Substitutions in a nanobody against an X8 domain-containing protein

Target, an X8 domain-containing protein from the IRL clade: MTKYSISSIFILISMLNAGGENFNFANGMITMENPDSWCIAKPSASLEELNYNLIHACITHSCSMIEKDGDCYEPDTLYSHASRAMNRFYADHGKDEFFCNTFFRNSGLIVLSDPSYGSCKYD

Starting nanobody, numbered sequentially along the chain: QVQLQESGGGSVQAGGSLKLSCAASGRTFSILAMGWFRQAPGQDREFVATILFTGSTYYADSVKGRFTISRDNAKNTGYLQMNSLKPEDTAVYYCAASLRLSLDSTDRADYWGQGTQVTVSS

Predicted complex (target, then binder):
Amino acid sequence: MTKYSISSIFILISMLNAGGENFNFANGMITMENPDSWCIAKPSASLEELNYNLIHACITHSCSMIEKDGDCYEPDTLYSHASRAMNRFYADHGKDEFFCNTFFRNSGLIVLSDPSYGSCKYD
Amino acid sequence: QVQLQESGGGSVQAGGSLKLSCAASGRTFSILAMGWFRQAPGQDREFVATILFTGSTYYADSVKGRFTISRDNAKNTGYLQMNSLKPEDTAVYYCAASLRLSLDSTDRADYWGQGTQVTVSS
């Protein structure tokens, strides 16, 4: 009889590492070095957090893509606009986790599926 | 909270000019859009102009080319320069502010001023 519980866990972890470039498990965290990641606002982010994030993401960069006539104006919601601006900021800073999590006061969320839609392309 | 106070209203003859001011106080850092709406007697409040924190501006078709919106972020003050005024511009003008990146309808306004009367005589 084979003891699968520990071996199954190690096999799953190995398959995750084989499917992802540099997945690491440190302090219960998964870290990413793959350019196929994006930053968006957490679904739970408050109006105040989204407002803060949008302003600070746009301080040093043009945010014309989320204004009227921009490719990411629709949907016209603070959540969508903040997420798109946060993602540009994140991408412009080398997709370093700090520029999605700590910089946005832990209201950012790193995702592994491309959140682009219609004409709105995330970086 | 944010408080808005309008000034600069008054009476002027057709073809004249007025400049409205809207001073914001309180948590003004959080304002993403400032704008102006107007309400004639018996009418709904209608959009006039908005300016975003980025400097981008938008106008109602009825005022394009005649009105100019601006803001001074250091003074937390928005302005509406109204030129070539017409009798149909007569209304109470309301300053509005939004915590969102749009302020083209009343449902997007999070804060309102008390209004200032503008009267344009023939």

All structures and binding effects here are computed predictions, not measurements.

1. F29L+S30A makes predicted binding stronger than in the starting nanobody. In CDR1, F29 only grazes target I55, whereas L29 rests against target L47, E48 and N51. A30 keeps the backbone hydrogen bond to target N51 and adds contact with I55. Both nonpolar side chains appear to suit this helical surface, though their contributions cannot be separated. This variant becomes the reference, the best design so far, on which further substitutions are built and judged.

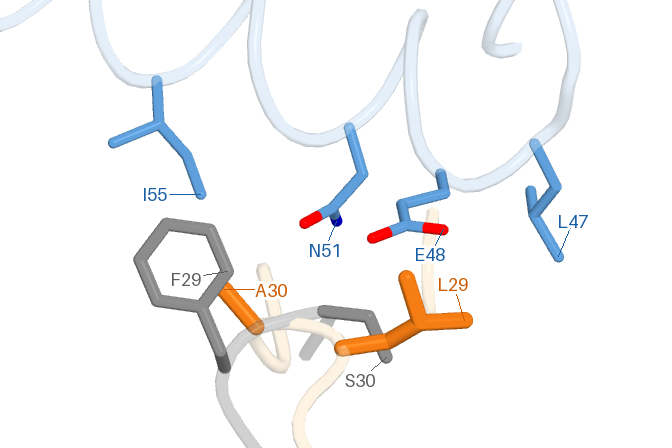
F29L+S30A near target L47, E48, N51 and I55, with the old binder overlaid on the new pose, old side chains gray, new ones orange and target residues blue. Dashes in these pictures mark polar contacts in a single prediction; only those that persist from model to model count as bonds in the text.

2. With S56T+L99I, predicted affinity increases. In CDR2, T56 retains serine's hydroxyl and its hydrogen bond to target E67. CDR3 position 99 stays peripheral, brushing target N51 and L78 instead of L47 and L78. Binder L32 gains contact with target L54, while binder Y58 loses a hydrogen bond to E67. These changes do not clearly explain the gain. Both substitutions join the reference.

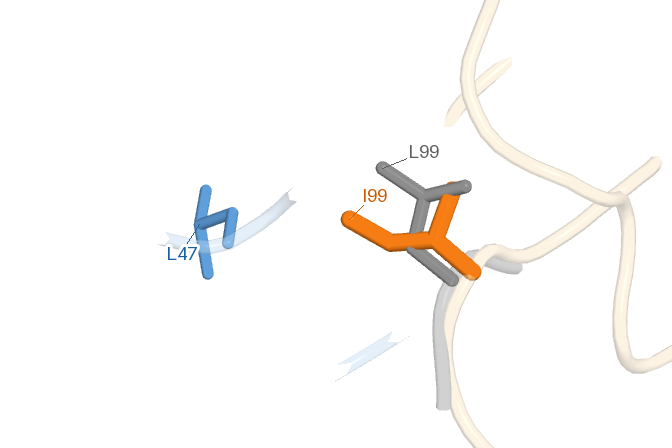
L99I beside target L47.

3. L52F+I99R is expected to be a much weaker binder. In the reference, L52 lies against target E67 and I99 lightly touches target N51 and L78. The variant cannot be placed reliably, so crowding by the larger side chains is only a possible cause. The reference stays.

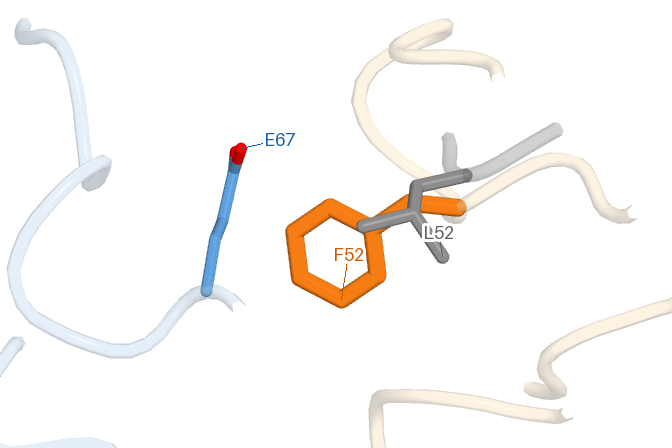
L52F beside target E67.

4. After L29H+L32I, the modelled interaction gets much weaker. H29 gives up leucine's contacts with target L47, E48 and N51 and only skims I55. I32 still meets target L54 and I55, and binder R27 gains a salt bridge to target E48. Lost packing at position 29 is the likelier cause. Neither substitution is kept.

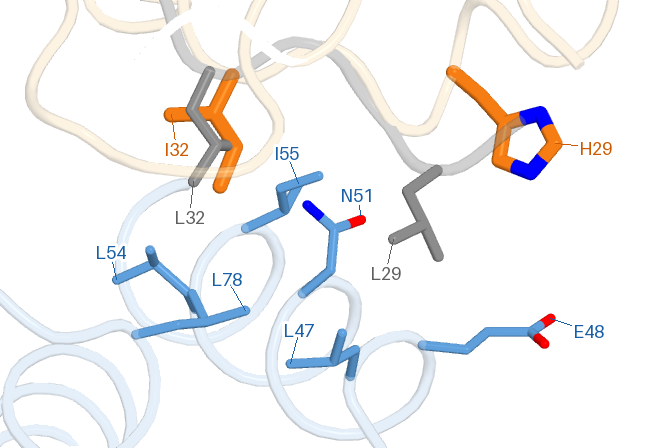
L29H+L32I among target L47, E48, N51, L54 and I55.

5. L29S+S102D sharply decreases predicted affinity and is discarded. The reference's L29 covers target L47, E48 and N51, while its S102 sits against target Y73 and hydrogen-bonds to D76. The new contacts are uncertain, but serine offers less nonpolar surface than leucine, and D102 could repel target D76.

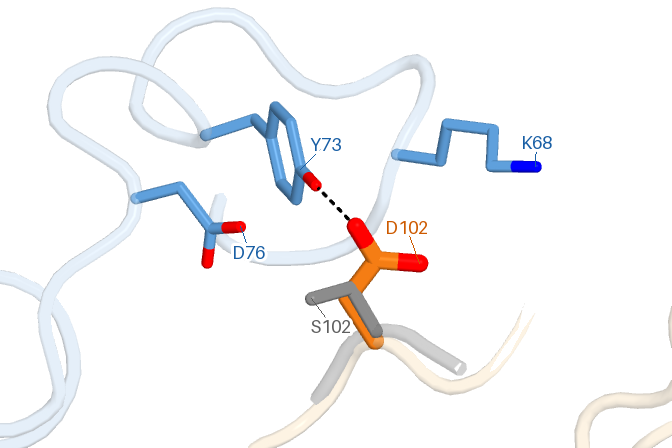
S102D near target K68, Y73 and D76.

6. For R100Q+S102G, predicted binding is much weaker. Binder R100 grazes target D76 and L78, and Q100 grazes only D76. Glycine at 102 loses both the contact with target Y73 and the hydrogen bond to D76, which may account for the drop; it could also loosen CDR3. The reference is unchanged.

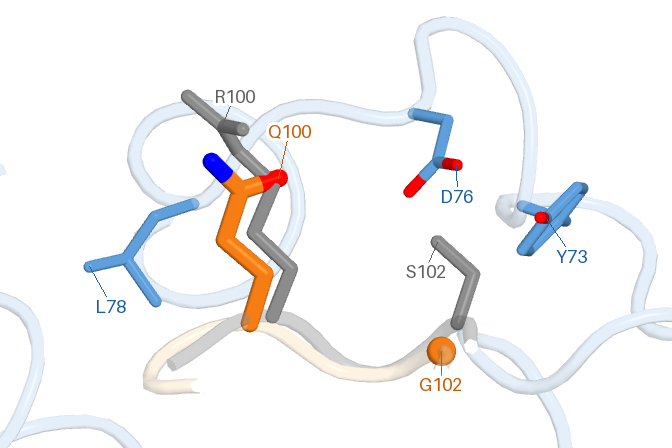
R100Q+S102G near target Y73, D76 and L78.

7. With D104F+R108D, the modelled interaction gets stronger. Binder position 104 trades a salt bridge with target K68 for packing against it, plausibly along lysine's hydrocarbon stem. Position 108 loses its packing and salt bridge with target D76 and puts a negative charge nearby, normally a penalty. However, binder R100 now forms a salt bridge to D76, which may compensate. The pair enters the reference, with neither substitution credited alone.

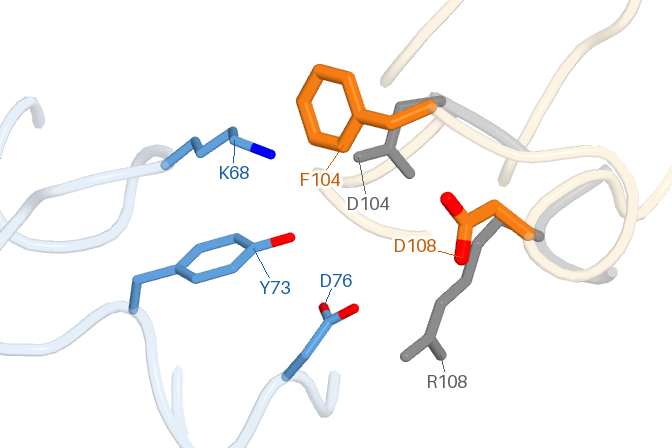
D104F+R108D near target K68, Y73 and D76.

8. L52R+F104A gives much weaker predicted binding and is set aside. It replaces the side chains resting on target E67 and K68, and no dependable pose emerges. Arginine could in principle pair with E67, but the loss of nonpolar surface may matter more.

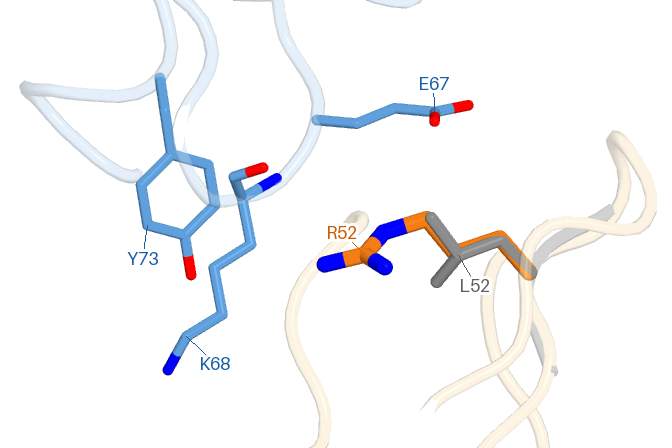
L52R near target E67, K68 and Y73, with the variant overlaid on the earlier design's pose.

9. Under R100N+S102I, predicted affinity decreases steeply. The binding geometry is unresolved. Asparagine cannot reproduce R100's salt bridge to target D76, and isoleucine lacks the hydroxyl that S102 offers D76 beside Y73, so that acid may be left without partners. The reference holds.

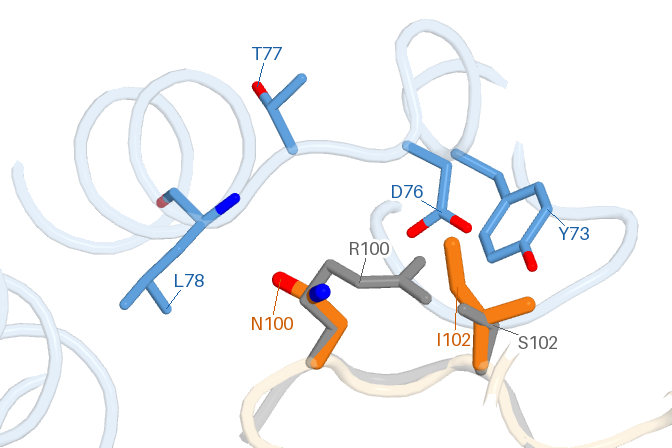
R100N+S102I near target Y73, D76 and L78, with the variant overlaid on the earlier design's pose.

10. T56N+F104L is expected to bind far more weakly and is not retained. The reference's T56 hydrogen-bonds to and lies against target E67, and its F104 meets target K68. The replacements remain polar and nonpolar respectively, suggesting that shape matters too, but there is no trustworthy pose to confirm it.

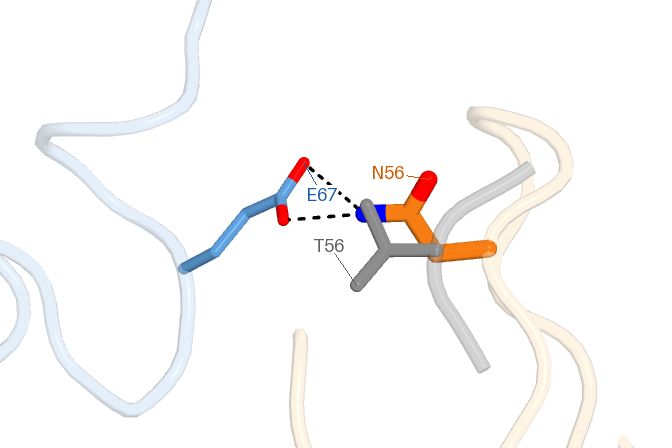
T56N beside target E67.

11. S98G+F104D makes the modelled interaction much weaker. Neither serine nor glycine at binder position 98 steadily touches the target. D104 swaps packing against target K68 for a salt bridge, and the binder shifts. Loss of the ring, a more flexible CDR3, or both could be responsible. The reference remains.

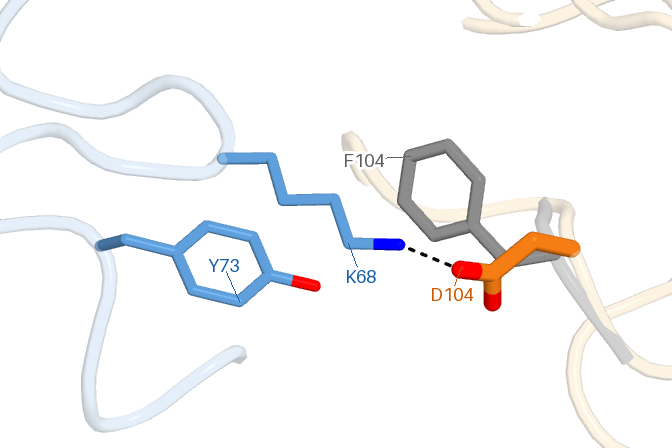
F104D near target K68 and Y73.

12. With T56G+L101F, predicted binding is far weaker. G56 loses the hydrogen bond and packing with target E67. Binder L101 contacts target I66 and H81, whereas F101 contacts L54, I66 and E67. The ring's new contacts apparently do not repay the losses, and the variant is dropped.

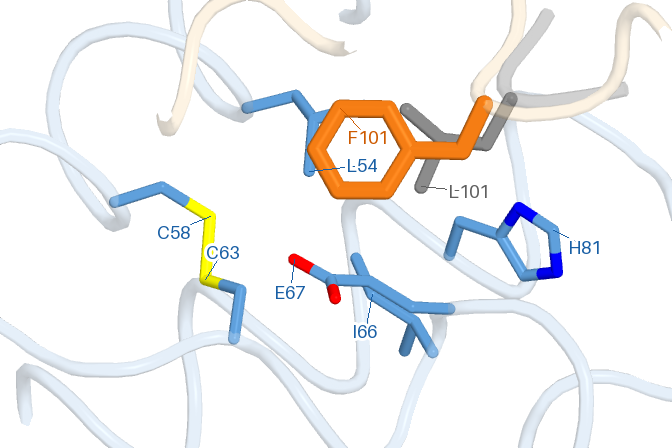
L101F among target L54, I66, E67 and H81.

13. L32G+S102H brings a large decrease in predicted affinity. Without leucine's side chain, binder position 32 hardly reaches target I55. H102 lies against and hydrogen-bonds to both target Y73 and D76, extending serine's contacts. Binder I99 gains packing with target L47 and L78 and a backbone hydrogen bond to N51, but binder L101 leaves target H81. The lost packing may outweigh these additions. The reference stands.

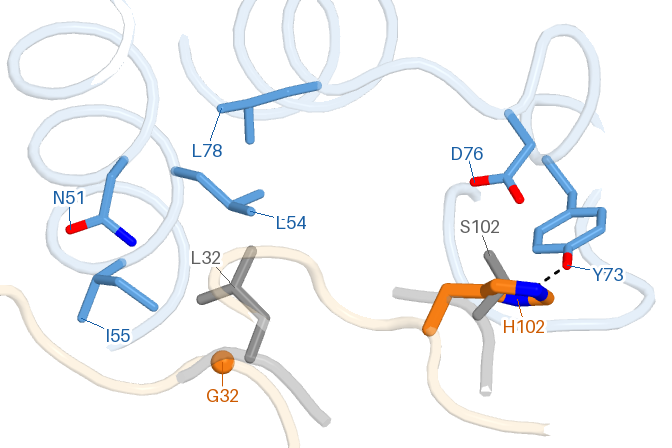
L32G+S102H near target N51, I55, Y73 and D76.

14. R100T+S102D is predicted to be a much weaker binder and is not carried forward. In the reference, R100 and S102 both engage target D76, and S102 also touches Y73. No reliable placement is found, but removing a positive charge and adding a negative one near D76 plausibly causes repulsion.

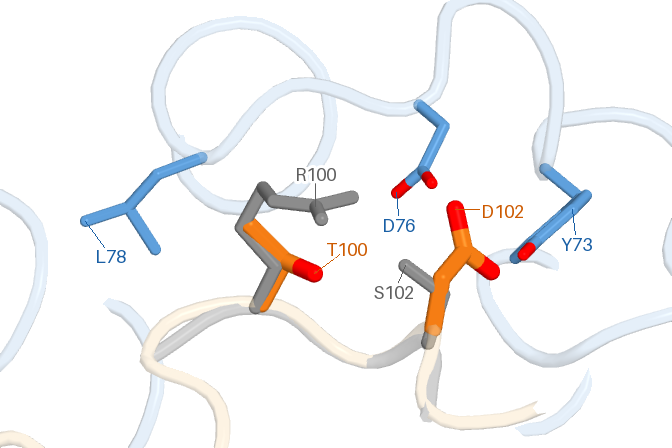
R100T+S102D near target Y73, D76 and L78, with the variant overlaid on the earlier design's pose.

15. Following L52T+R100K, the modelled interaction gets far weaker. T52 loses leucine's contact with target E67. K100 keeps the positive charge but not the salt bridge, merely brushing target D76 and L78, and binder L101 loses target H81. Charge alone may not replace arginine's reach and geometry. The reference is kept.

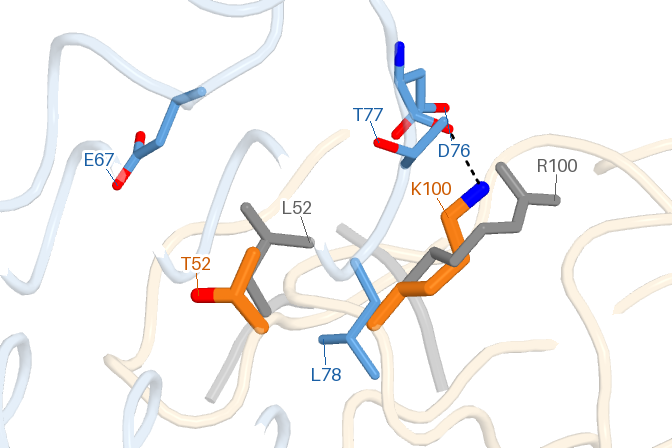
L52T+R100K near target E67, D76 and L78.

16. For T56K+R100Y, predicted affinity decreases greatly. K56 still touches target E67 but loses the hydrogen bond, and Y100 lies on target L78 instead of pairing with D76. The binder shifts, and its D108 no longer sits near D76. That relief seems too small to offset the lost polar bonds. Neither substitution is adopted.

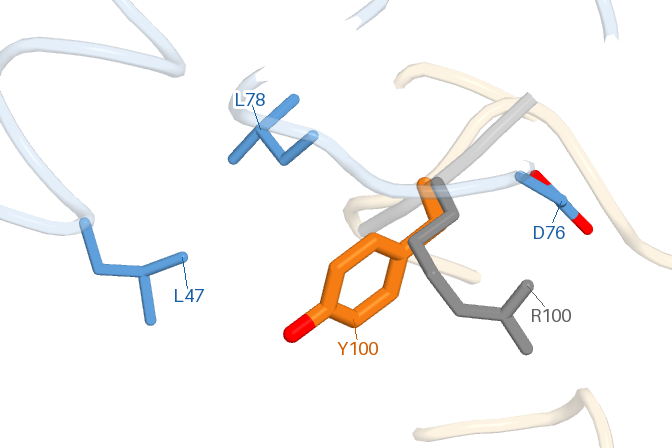
R100Y near target L47, D76 and L78.

17. A30S+F104D, which restores two starting residues, makes predicted binding weaker. S30 loses alanine's contact with target I55 and the backbone hydrogen bond to N51, while binder L29 comes away from target E48 and N51. D104 exchanges packing for a salt bridge with target K68. Binder R27 gains a salt bridge to E48, and binder Y58 a hydrogen bond to the K68 backbone. These polar gains appear to be worth less than the lost contacts, and the reference stays.

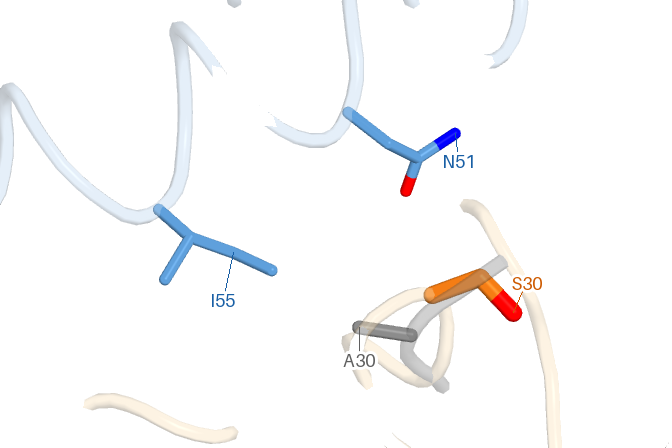
A30S near target N51 and I55.

18. A30K+S102R is expected to be a far weaker binder. K30 preserves alanine's contacts with target N51 and I55. R102 still meets target Y73 and replaces serine's hydrogen bond to D76 with packing and a salt bridge. Binder L101 loses target H81, but the contacts do not readily explain so large a drop. The reference is unchanged.

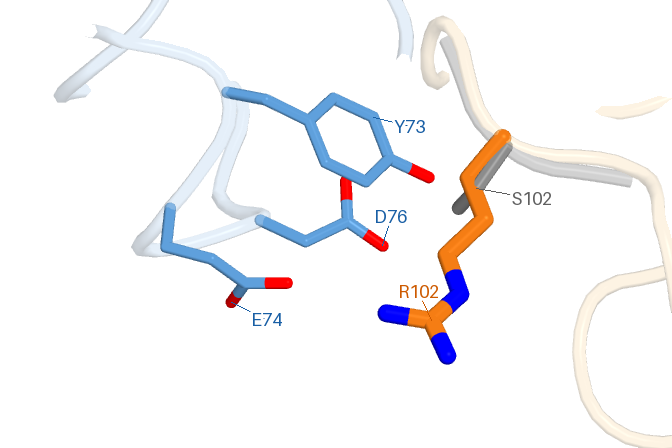
S102R near target Y73, E74 and D76.

The best design is variant 7, carrying F29L+S30A+S56T+L99I+D104F+R108D. Its predicted binding is much stronger than that of the starting nanobody, and its interface is modelled with confidence.

Final sequence: QVQLQESGGGSVQAGGSLKLSCAASGRTLAILAMGWFRQAPGQDREFVATILFTGTTYYADSVKGRFTISRDNAKNTGYLQMNSLKPEDTAVYYCAASIRLSLFSTDDADYWGQGTQVTVSS

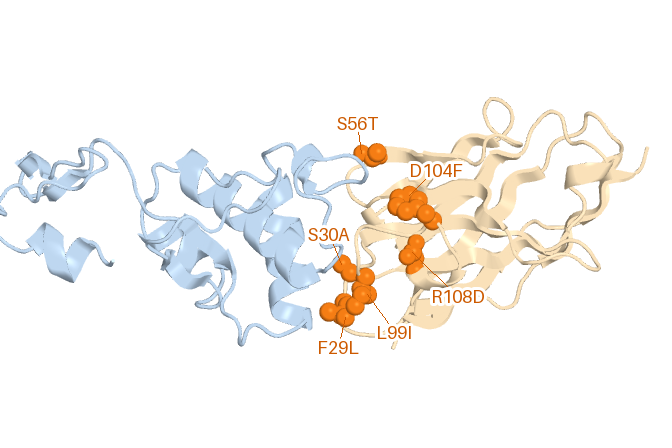
The final complex, with the target pale blue, the binder pale orange and side chains that differ from the start as orange spheres.

Against the target's helical surface at E48, N51, I55 and C58, the predictions favor nonpolar binder residues: L29, a small A30, L32 and F53. Around target E67 they favor leucine at binder position 52 and short hydroxyl-bearing side chains at 54 and 56. Target K68 is met by the aromatic binder residues Y58 and F104. In CDR3, the preferred arrangement has R100 paired with target D76, L101 against target I66 and H81, and a small S102 touching target Y73 while hydrogen-bonding to D76.

The predictions disfavor cutting contact residues down to glycine, trading packing for charged pairs, and replacing binder L52, R100 or S102. Even chemically similar replacements deserve caution. Because every variant changes two positions, these preferences are inferences from pairs, and binder D108, close to target D76, may be tolerated rather than helpful.